# Substitutions in a nanobody against an anti-sigma factor antagonist

The target was an anti-sigma factor antagonist from Actinomycetes.

Target sequence: MSPLRITSQDAATGPVLSIFGDLDYTTAAQLRERLTTLTLHPGQRLVLDLTGLTFCDSSGITALIAARNHAAAFHADIALAAVPAHTLRVLRMVGLDQIFPLHPDSDAATRP

Starting nanobody, with each chain numbered sequentially: EVQLVESGGGVVQPGGSLRLSCAASGFTLGDYAMYWYRQAAGIERELIATIFFFDVTGYVDSVKGRFTISRDNSENTMYLQMNSLRAEDTGLYYCARLDVGSDYVFYWGQGTLVTVSS

Modelled complex:
């Protein structure tokens, strides 16, 4: 089991959260709590960099949707960067790629 | 066994409203991520709305602001309130359960038909 770690940095578009480890029923609350401390301004883009994501189940996907809803409440956009292949397949199979802009990496996701 | 039964479809004029129901049996609906899909003639089934744990909801852009997904755990039933209906909303509406983990499993209902026409 990989413990969840979340780091943040600022980019020209807005905050970038990098997520490492397993995002599942035991860890998903940590992402939701981190979101409550995040400052977002209208017109910004919240980027979730998933390069370090090792596992994601329905609780993990719930936390991603909550992040999108959080950004929308502040009139900001969301994007997912570097989604691992397994998680990407699930997002596309379900159709959630229609509500998450997907980018190959955080550099691409943070371009205006 | 897992069963999902949609109801509430019908014929409605543009601008009208309908409320769809998805009655679940064989499981507690509130314990799972649940989805609404629609399928227009000649088109692949498309996601329109989802309701996840803690009633976290998501919508595709084409229905956002017009449709509301909800559930009533005491009735073990999920709903889709559809307002401001347009001709392009015509189609067969399905509810679904998808379990996501190391593998995934889909459970589908039979669908309920919505026709939006003058």
């Amino acid at each position: 089991m990989s413990p969840l770690r979340i780091t943040s940095q600022d980019a020209a578009t807005g905050p970038v959260l990098s997520i490492f480890g397993d995002l599942d029923y035991t860890t998903a609350a940590q992402l939701r709590e981190r979101l409550t401390t995040l400052t977002l301004h209208p017109g910004q883009r919240l980027v979730l960099d998933l390069t370090g994501l090792t596992f994601c189940d329905s609780s993990g996907i719930t936390a991603l949707i909550a992040a999108r809803n959080h950004a929308a409440a502040f009139h900001a956009d969301i994007a997912l960067a570097a989604v691992p292949a397994h998680t990407l397949r699930v997002l596309r199979m379900v159709g959630l790629d229609q509500i998450f802009p997907l980018h190959p990496d955080s550099d691409a996701a943070t371009r205006p | 066994e897992v069963q999902l039964v949609e109801s509430g479809g019908g014929v409605v004029q543009p601008g009208g409203s309908l409320r769809l129901s998805c009655a679940a049996s064989g499981f507690t609906l509130g314990d799972y991520a649940m989805y609404w899909y629609r399928q227009a003639a000649g088109i692949e089934r498309e996601l329109i709305a989802t309701i996840f744990f803690f009633d976290v909801t998501g919508y595709v852009d084409s229905v956002k602001g017009r449709f509301t997904i909800s559930r009533d755990n005491s009735e073990n039933t999920m709903y889709l309130q559809m307002n401001s209906l347009r001709a392009e909303d015509t189609g067969l509406y399905y509810c679904a359960r998808l379990d996501v983990g190391s593998d995934y499993v889909f459970y589908w209902g039979q669908g309920t038909l919505v026709t939006v026409s003058s």

All structures and binding outcomes here were predicted by computer rather than measured.

## 1. Thr50Ile + Val100Thr

The affinity of the Thr50Ile + Val100Thr mutant was estimated to be lower than that of the starting design, which remained the reference. In CDR2, Ile50 settled against target Leu96, which threonine had only grazed. In CDR3, Val100 had rested on target Asp57, Ser58 and Val90, whereas the more polar Thr100 lost Val90 and hardly reached the others. That loss may have outweighed a new salt bridge from binder Asp61 to target Arg68, but neither substitution was tested alone.

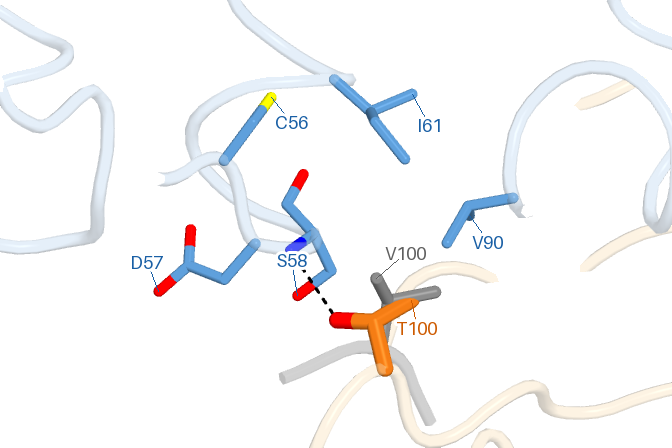
Val100Thr near target Asp57, Ser58 and Val90, with the old side chain gray, the new one orange and target residues blue. Here and below, any dashes link polar atoms that lie close in one sampled model; the discussion ignores those that don't recur across predictions.

## 2. Phe53Ser

Relative to the reference, Phe53Ser made the nanobody a poorer predicted binder. The CDR2 ring had covered target Ser58, Ser59 and Thr62, while serine only brushed Thr62. Binder Phe54 also lost contact with target Arg32. A small polar side chain probably could not replace the surface the ring had buried.

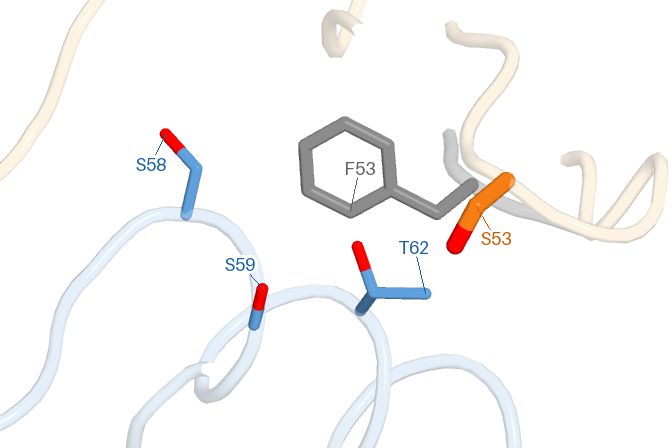
Phe53Ser beside target Ser58, Ser59 and Thr62.

## 3. Ser102Asp

In silico, the affinity of the Ser102Asp mutant improved, and it became the reference. Ser102 in CDR3 had lightly touched target His86, and aspartate found no lasting partner. Elsewhere, binder Phe52 gained contact with target Leu96, while binder Phe53 lost its packing against target Thr62. These contacts did not clearly explain the gain.

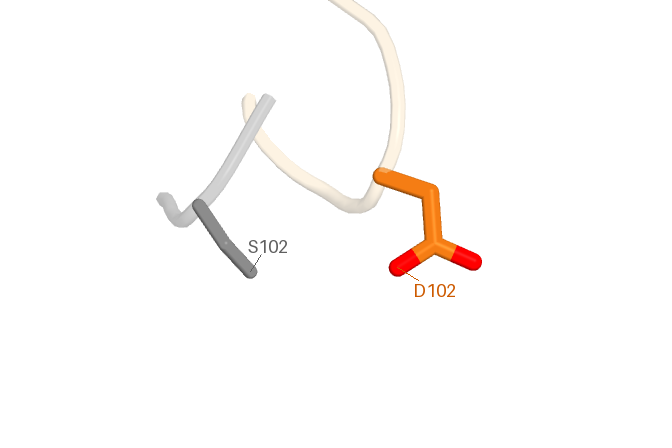
Ser102Asp, with the old binder laid onto the new pose and no target residue close enough to draw.

## 4. Phe106Trp

Predicted binding by the Phe106Trp mutant surpassed that of the reference, and the substitution was carried forward. At this CDR3 position, both rings lay against target Met93 and Val94. The larger indole plausibly covered the same hydrophobic patch more fully.

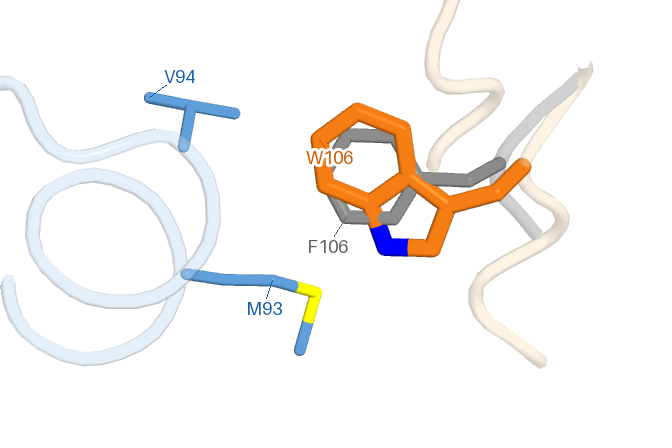
Phe106Trp beside target Met93 and Val94.

## 5. Gly101Asp

With Gly101Asp, computed binding stayed put, and the reference was unchanged. Glycine had made no stable contact from this CDR3 position. Aspartate nestled against target Ser58 and hydrogen-bonded to its backbone and side chain, but also approached the negative charge of target Asp57. Binder Tyr104 lost contact with target Arg89 as well, so gains and costs may have cancelled.

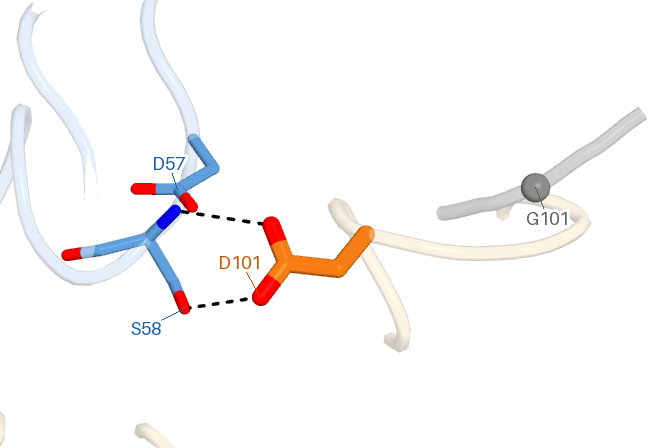
Gly101Asp near target Asp57 and Ser58, with the old binder laid onto the new pose.

## 6. Phe52Val

The affinity of the Phe52Val mutant was estimated to be far below that of the reference. Phe52 in CDR2 had spanned target Ile61, Thr62, Ile65 and Leu96. Valine kept only Thr62 and Ile65, and the hydrogen bond from the backbone of binder Tyr59 to target Arg68 disappeared. A short side chain that branches near the backbone may have changed how the loop sat on the target helix.

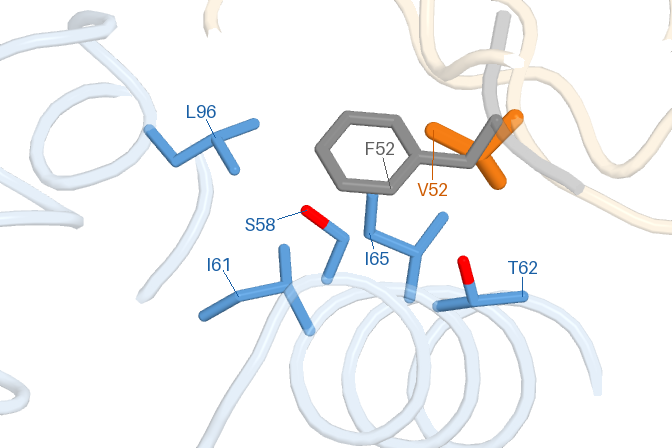
Phe52Val among target Ile61, Thr62, Ile65 and Leu96.

## 7. Phe53Thr

Phe53Thr made the nanobody a much poorer predicted binder than the reference. Threonine exchanged the ring's coverage of target Ser58, Ser59 and Thr62 for a glancing touch on Thr62. Binder Phe52 and Leu98 also lost their packing against target Leu96 and Val94, respectively. Together with the serine mutant, this suggested that position 53 needed more bulk or hydrophobic surface than a small hydroxyl-bearing residue offered.

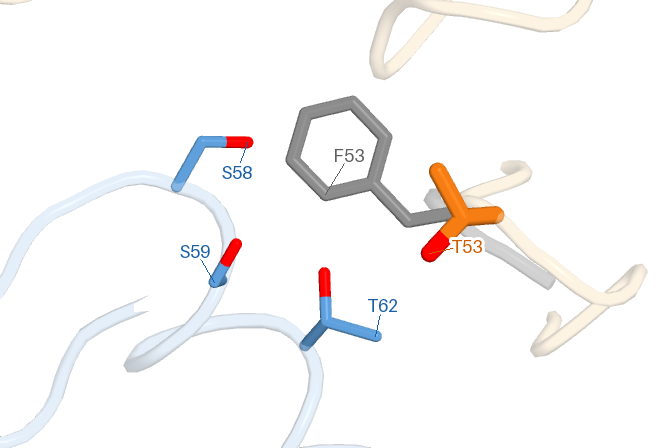
Phe53Thr beside target Ser58, Ser59 and Thr62.

## 8. Phe54Tyr + Gly58Phe

In silico, the affinity of the Phe54Tyr + Gly58Phe mutant declined steeply relative to the reference. Binder Phe54 had skimmed target Arg32 and Thr62, and binder Gly58 had just reached target Ile65. The mutant could not be placed reliably on the target, so its contacts offered no explanation. A ring in place of glycine might have crowded the interface, but the effects of these CDR2 substitutions were not separated.

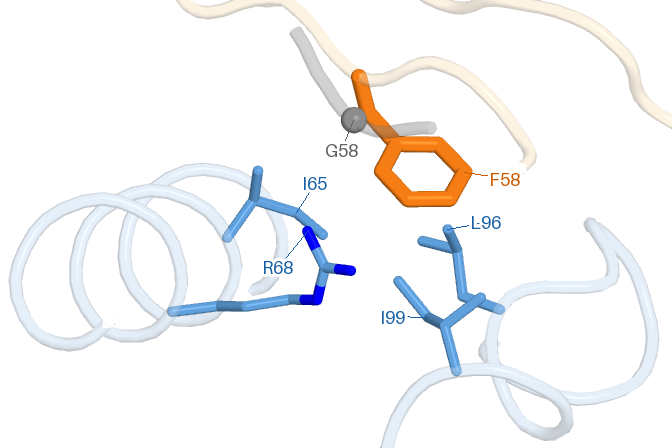
Gly58Phe with target Ile65, Arg68, Leu96 and Ile99.

## 9. Leu98Val + Gly101Asp

Modelled binding by the Leu98Val + Gly101Asp mutant exceeded that of the reference, and both substitutions were carried forward. The shorter Val98 drew back from target Met93 and Val94, against which leucine had packed. Unlike glycine, Asp101 hydrogen-bonded to target Ser58, again near target Asp57. Binder Phe54 also gained packing against target Arg32.

Because Gly101Asp alone had been neutral, the gain appeared to require Leu98Val, either by itself or in combination. Less bulk at position 98 perhaps let CDR3 settle more comfortably.

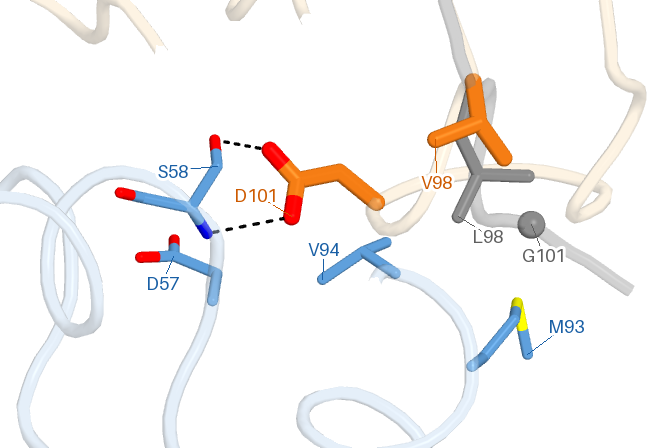
Leu98Val + Gly101Asp near target Asp57, Ser58, Met93 and Val94, with the old binder laid onto the new pose.

## 10. Phe52Gln

With Phe52Gln, predicted binding held level, and the reference kept phenylalanine. Glutamine gave up target Ile61 and Leu96 but stayed against Thr62 and Ile65, adding a hydrogen bond to Thr62. Valine had lost the same contacts in an earlier reference and fared far worse, so glutamine's longer reach or its hydrogen bond may have compensated.

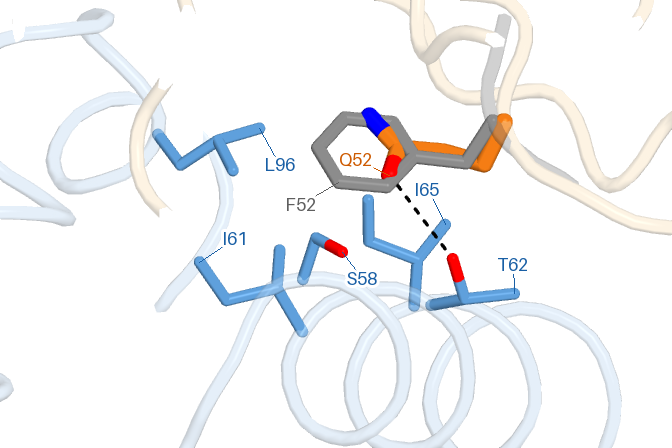
Phe52Gln among target Ile61, Thr62, Ile65 and Leu96.

## 11. Tyr59Phe

The affinity of the Tyr59Phe mutant was estimated to be close to that of the reference, and the substitution was not kept. This CDR2 residue hydrogen-bonded to target Arg68 through its backbone both before and after, which probably made the hydroxyl dispensable.

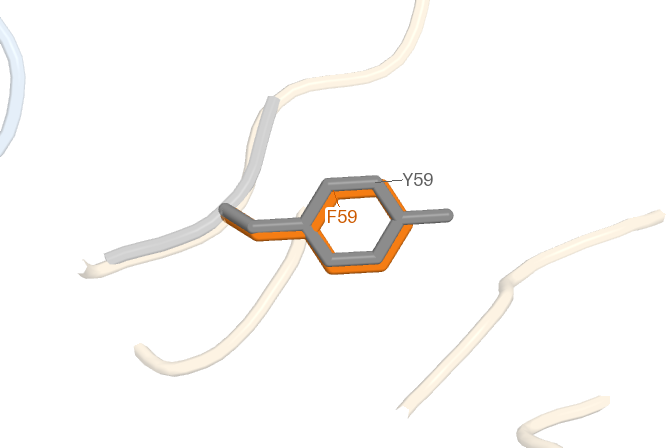
Tyr59Phe, with no target residue close enough to draw.

## 12. Gly58Asp

Relative to the reference, Gly58Asp made the nanobody a far poorer binder in the prediction. Glycine had scarcely met target Ile65, Arg68 and Ile99, whereas aspartate pressed against them and formed a salt bridge with Arg68. However, binder Tyr59 lost its backbone hydrogen bond to that arginine, and binder Phe52 and Val56 came away from target Leu96 and Ala66, respectively. The added side chain seemed to act as a wedge, making contacts at its neighbours' expense.

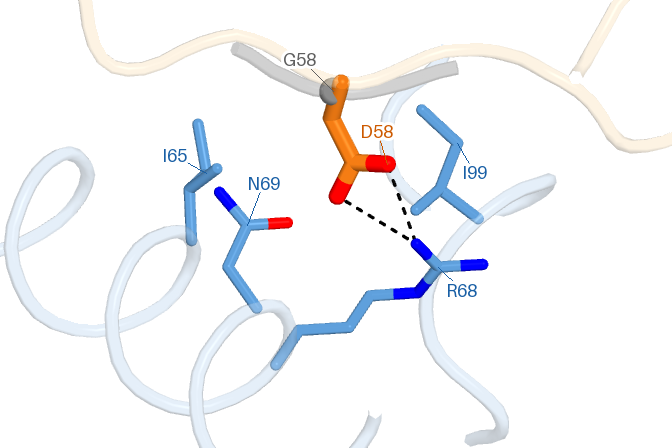
Gly58Asp among target Ile65, Arg68, Asn69 and Ile99.

## 13. Asp101Gly + Tyr104Phe

In silico, the affinity of the Asp101Gly + Tyr104Phe mutant fell below that of the reference. Restoring glycine removed the like charge near target Asp57, but also the hydrogen bonds to target Ser58. Phe104 kept contact with target Met93 and added Arg89 and Val90, but lacked tyrosine's hydrogen bond to target His86. The salt bridge from binder Asp61 to target Arg68 also vanished. The lost polar contacts probably outweighed the added packing, although neither substitution could be blamed alone.

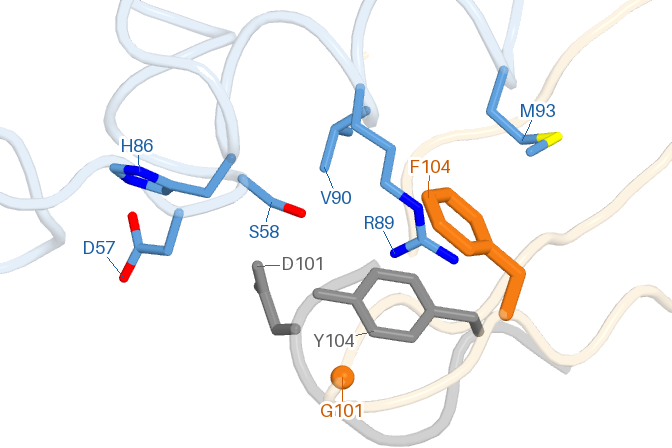
Asp101Gly + Tyr104Phe with target Asp57, Ser58, His86, Arg89, Val90 and Met93.

## 14. Phe52Met

Computed binding by the Phe52Met mutant resembled that of the reference, which was retained. Methionine preserved the ring's contacts with target Ile61, Thr62 and Ile65, though not Leu96. As with glutamine, a long, flexible side chain apparently stood in for an aromatic one.

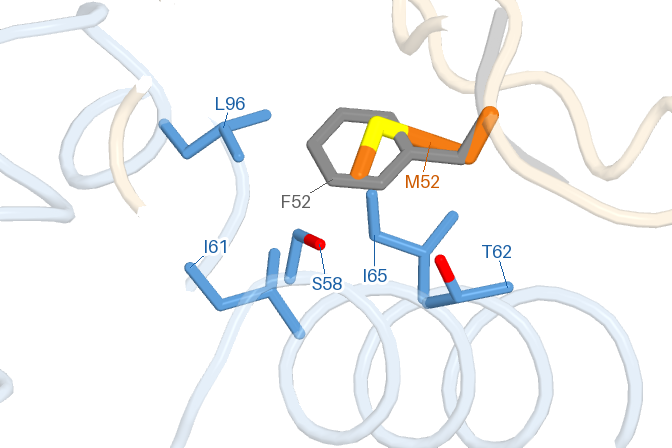
Phe52Met among target Ile61, Thr62, Ile65 and Leu96.

## 15. Tyr59Arg

With Tyr59Arg, predicted binding stayed about the same, and the reference stood. The backbone hydrogen bond to target Arg68 survived despite the new positive charge, again suggesting that this side chain mattered little. Binder Lys64 no longer lay near the like charge of target Arg68, with no evident benefit.

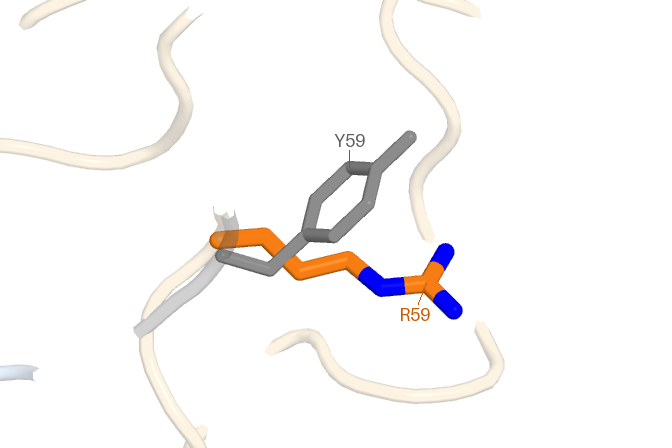
Tyr59Arg, with no target residue near enough to be shown.

## 16. Tyr35Arg

The affinity of the Tyr35Arg mutant was estimated to be much lower than that of the reference. Tyr35 in CDR1 had leaned on target Val94, and with arginine no dependable arrangement of the complex emerged. The cost of burying a charge against a hydrophobic patch was a plausible cause.

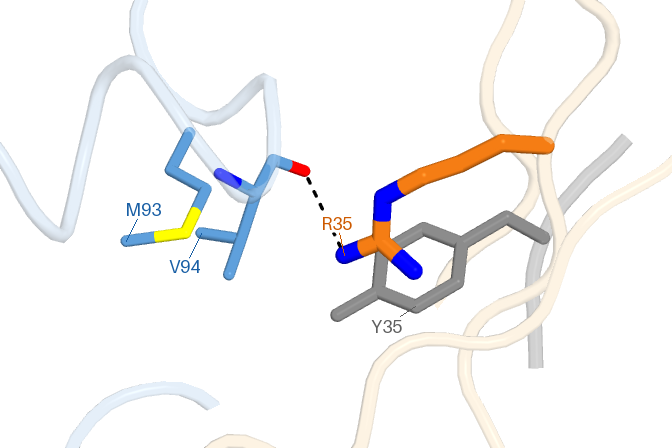
Tyr35Arg with target Met93 and Val94.

## 17. Phe54Met + Tyr59Trp

Phe54Met + Tyr59Trp gave a binder predicted to be equivalent to the reference, and neither substitution was kept. Methionine took over the ring's contact with target Arg32, and Trp59 maintained the backbone hydrogen bond to target Arg68. Preserving these interactions was apparently enough.

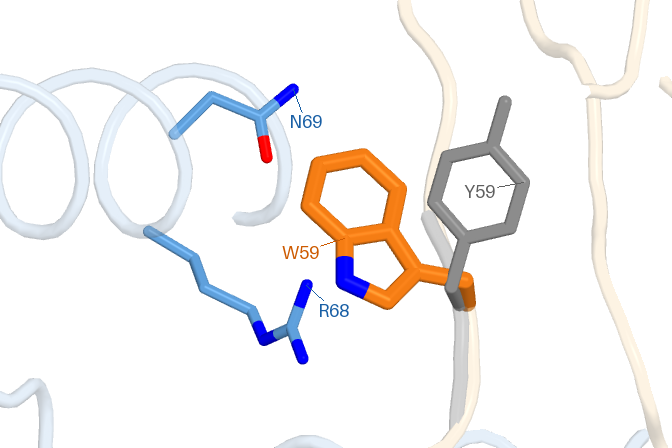
Tyr59Trp near target Arg68 and Asn69.

## The final design and what the predictions favored

The best design was mutant 9, which carried Leu98Val + Gly101Asp + Ser102Asp + Phe106Trp, all in CDR3. It was predicted to bind far better than the start, with a confidently modelled interface.

Final sequence: EVQLVESGGGVVQPGGSLRLSCAASGFTLGDYAMYWYRQAAGIERELIATIFFFDVTGYVDSVKGRFTISRDNSENTMYLQMNSLRAEDTGLYYCARVDVDDDYVWYWGQGTLVTVSS

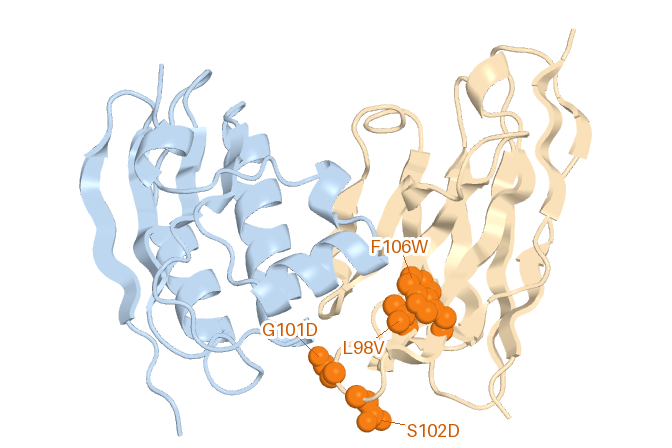
The whole final complex, with the target pale blue, the binder pale orange and the side chains that differ from the start as orange spheres.

The predictions favored hydrophobic cover for the target stretch from Met93 to Leu96, supplied by binder Tyr35, Tyr37, Leu47 and Trp106, with tryptophan preferred to phenylalanine at 106. Nearby, binder Val100 met target Val90, while Asp101 and Tyr104 hydrogen-bonded to target Ser58 and His86. Val98 paired with Asp101 was favored, as was Asp102 despite having no stable partner.

Along the target helix from Ser58 to Asn69, the predictions favored a ring at binder position 53, a side chain with reach at 52 (phenylalanine, methionine or glutamine) and glycine at 58. Target Arg68 was held by binder Asp61 and the backbone of position 59, where varied side chains were tolerated.

The changes to avoid in the binder, by these predictions, were small polar residues at 53, valine at 52, arginine at 35 and added bulk at 58, even when that bulk brought a salt bridge.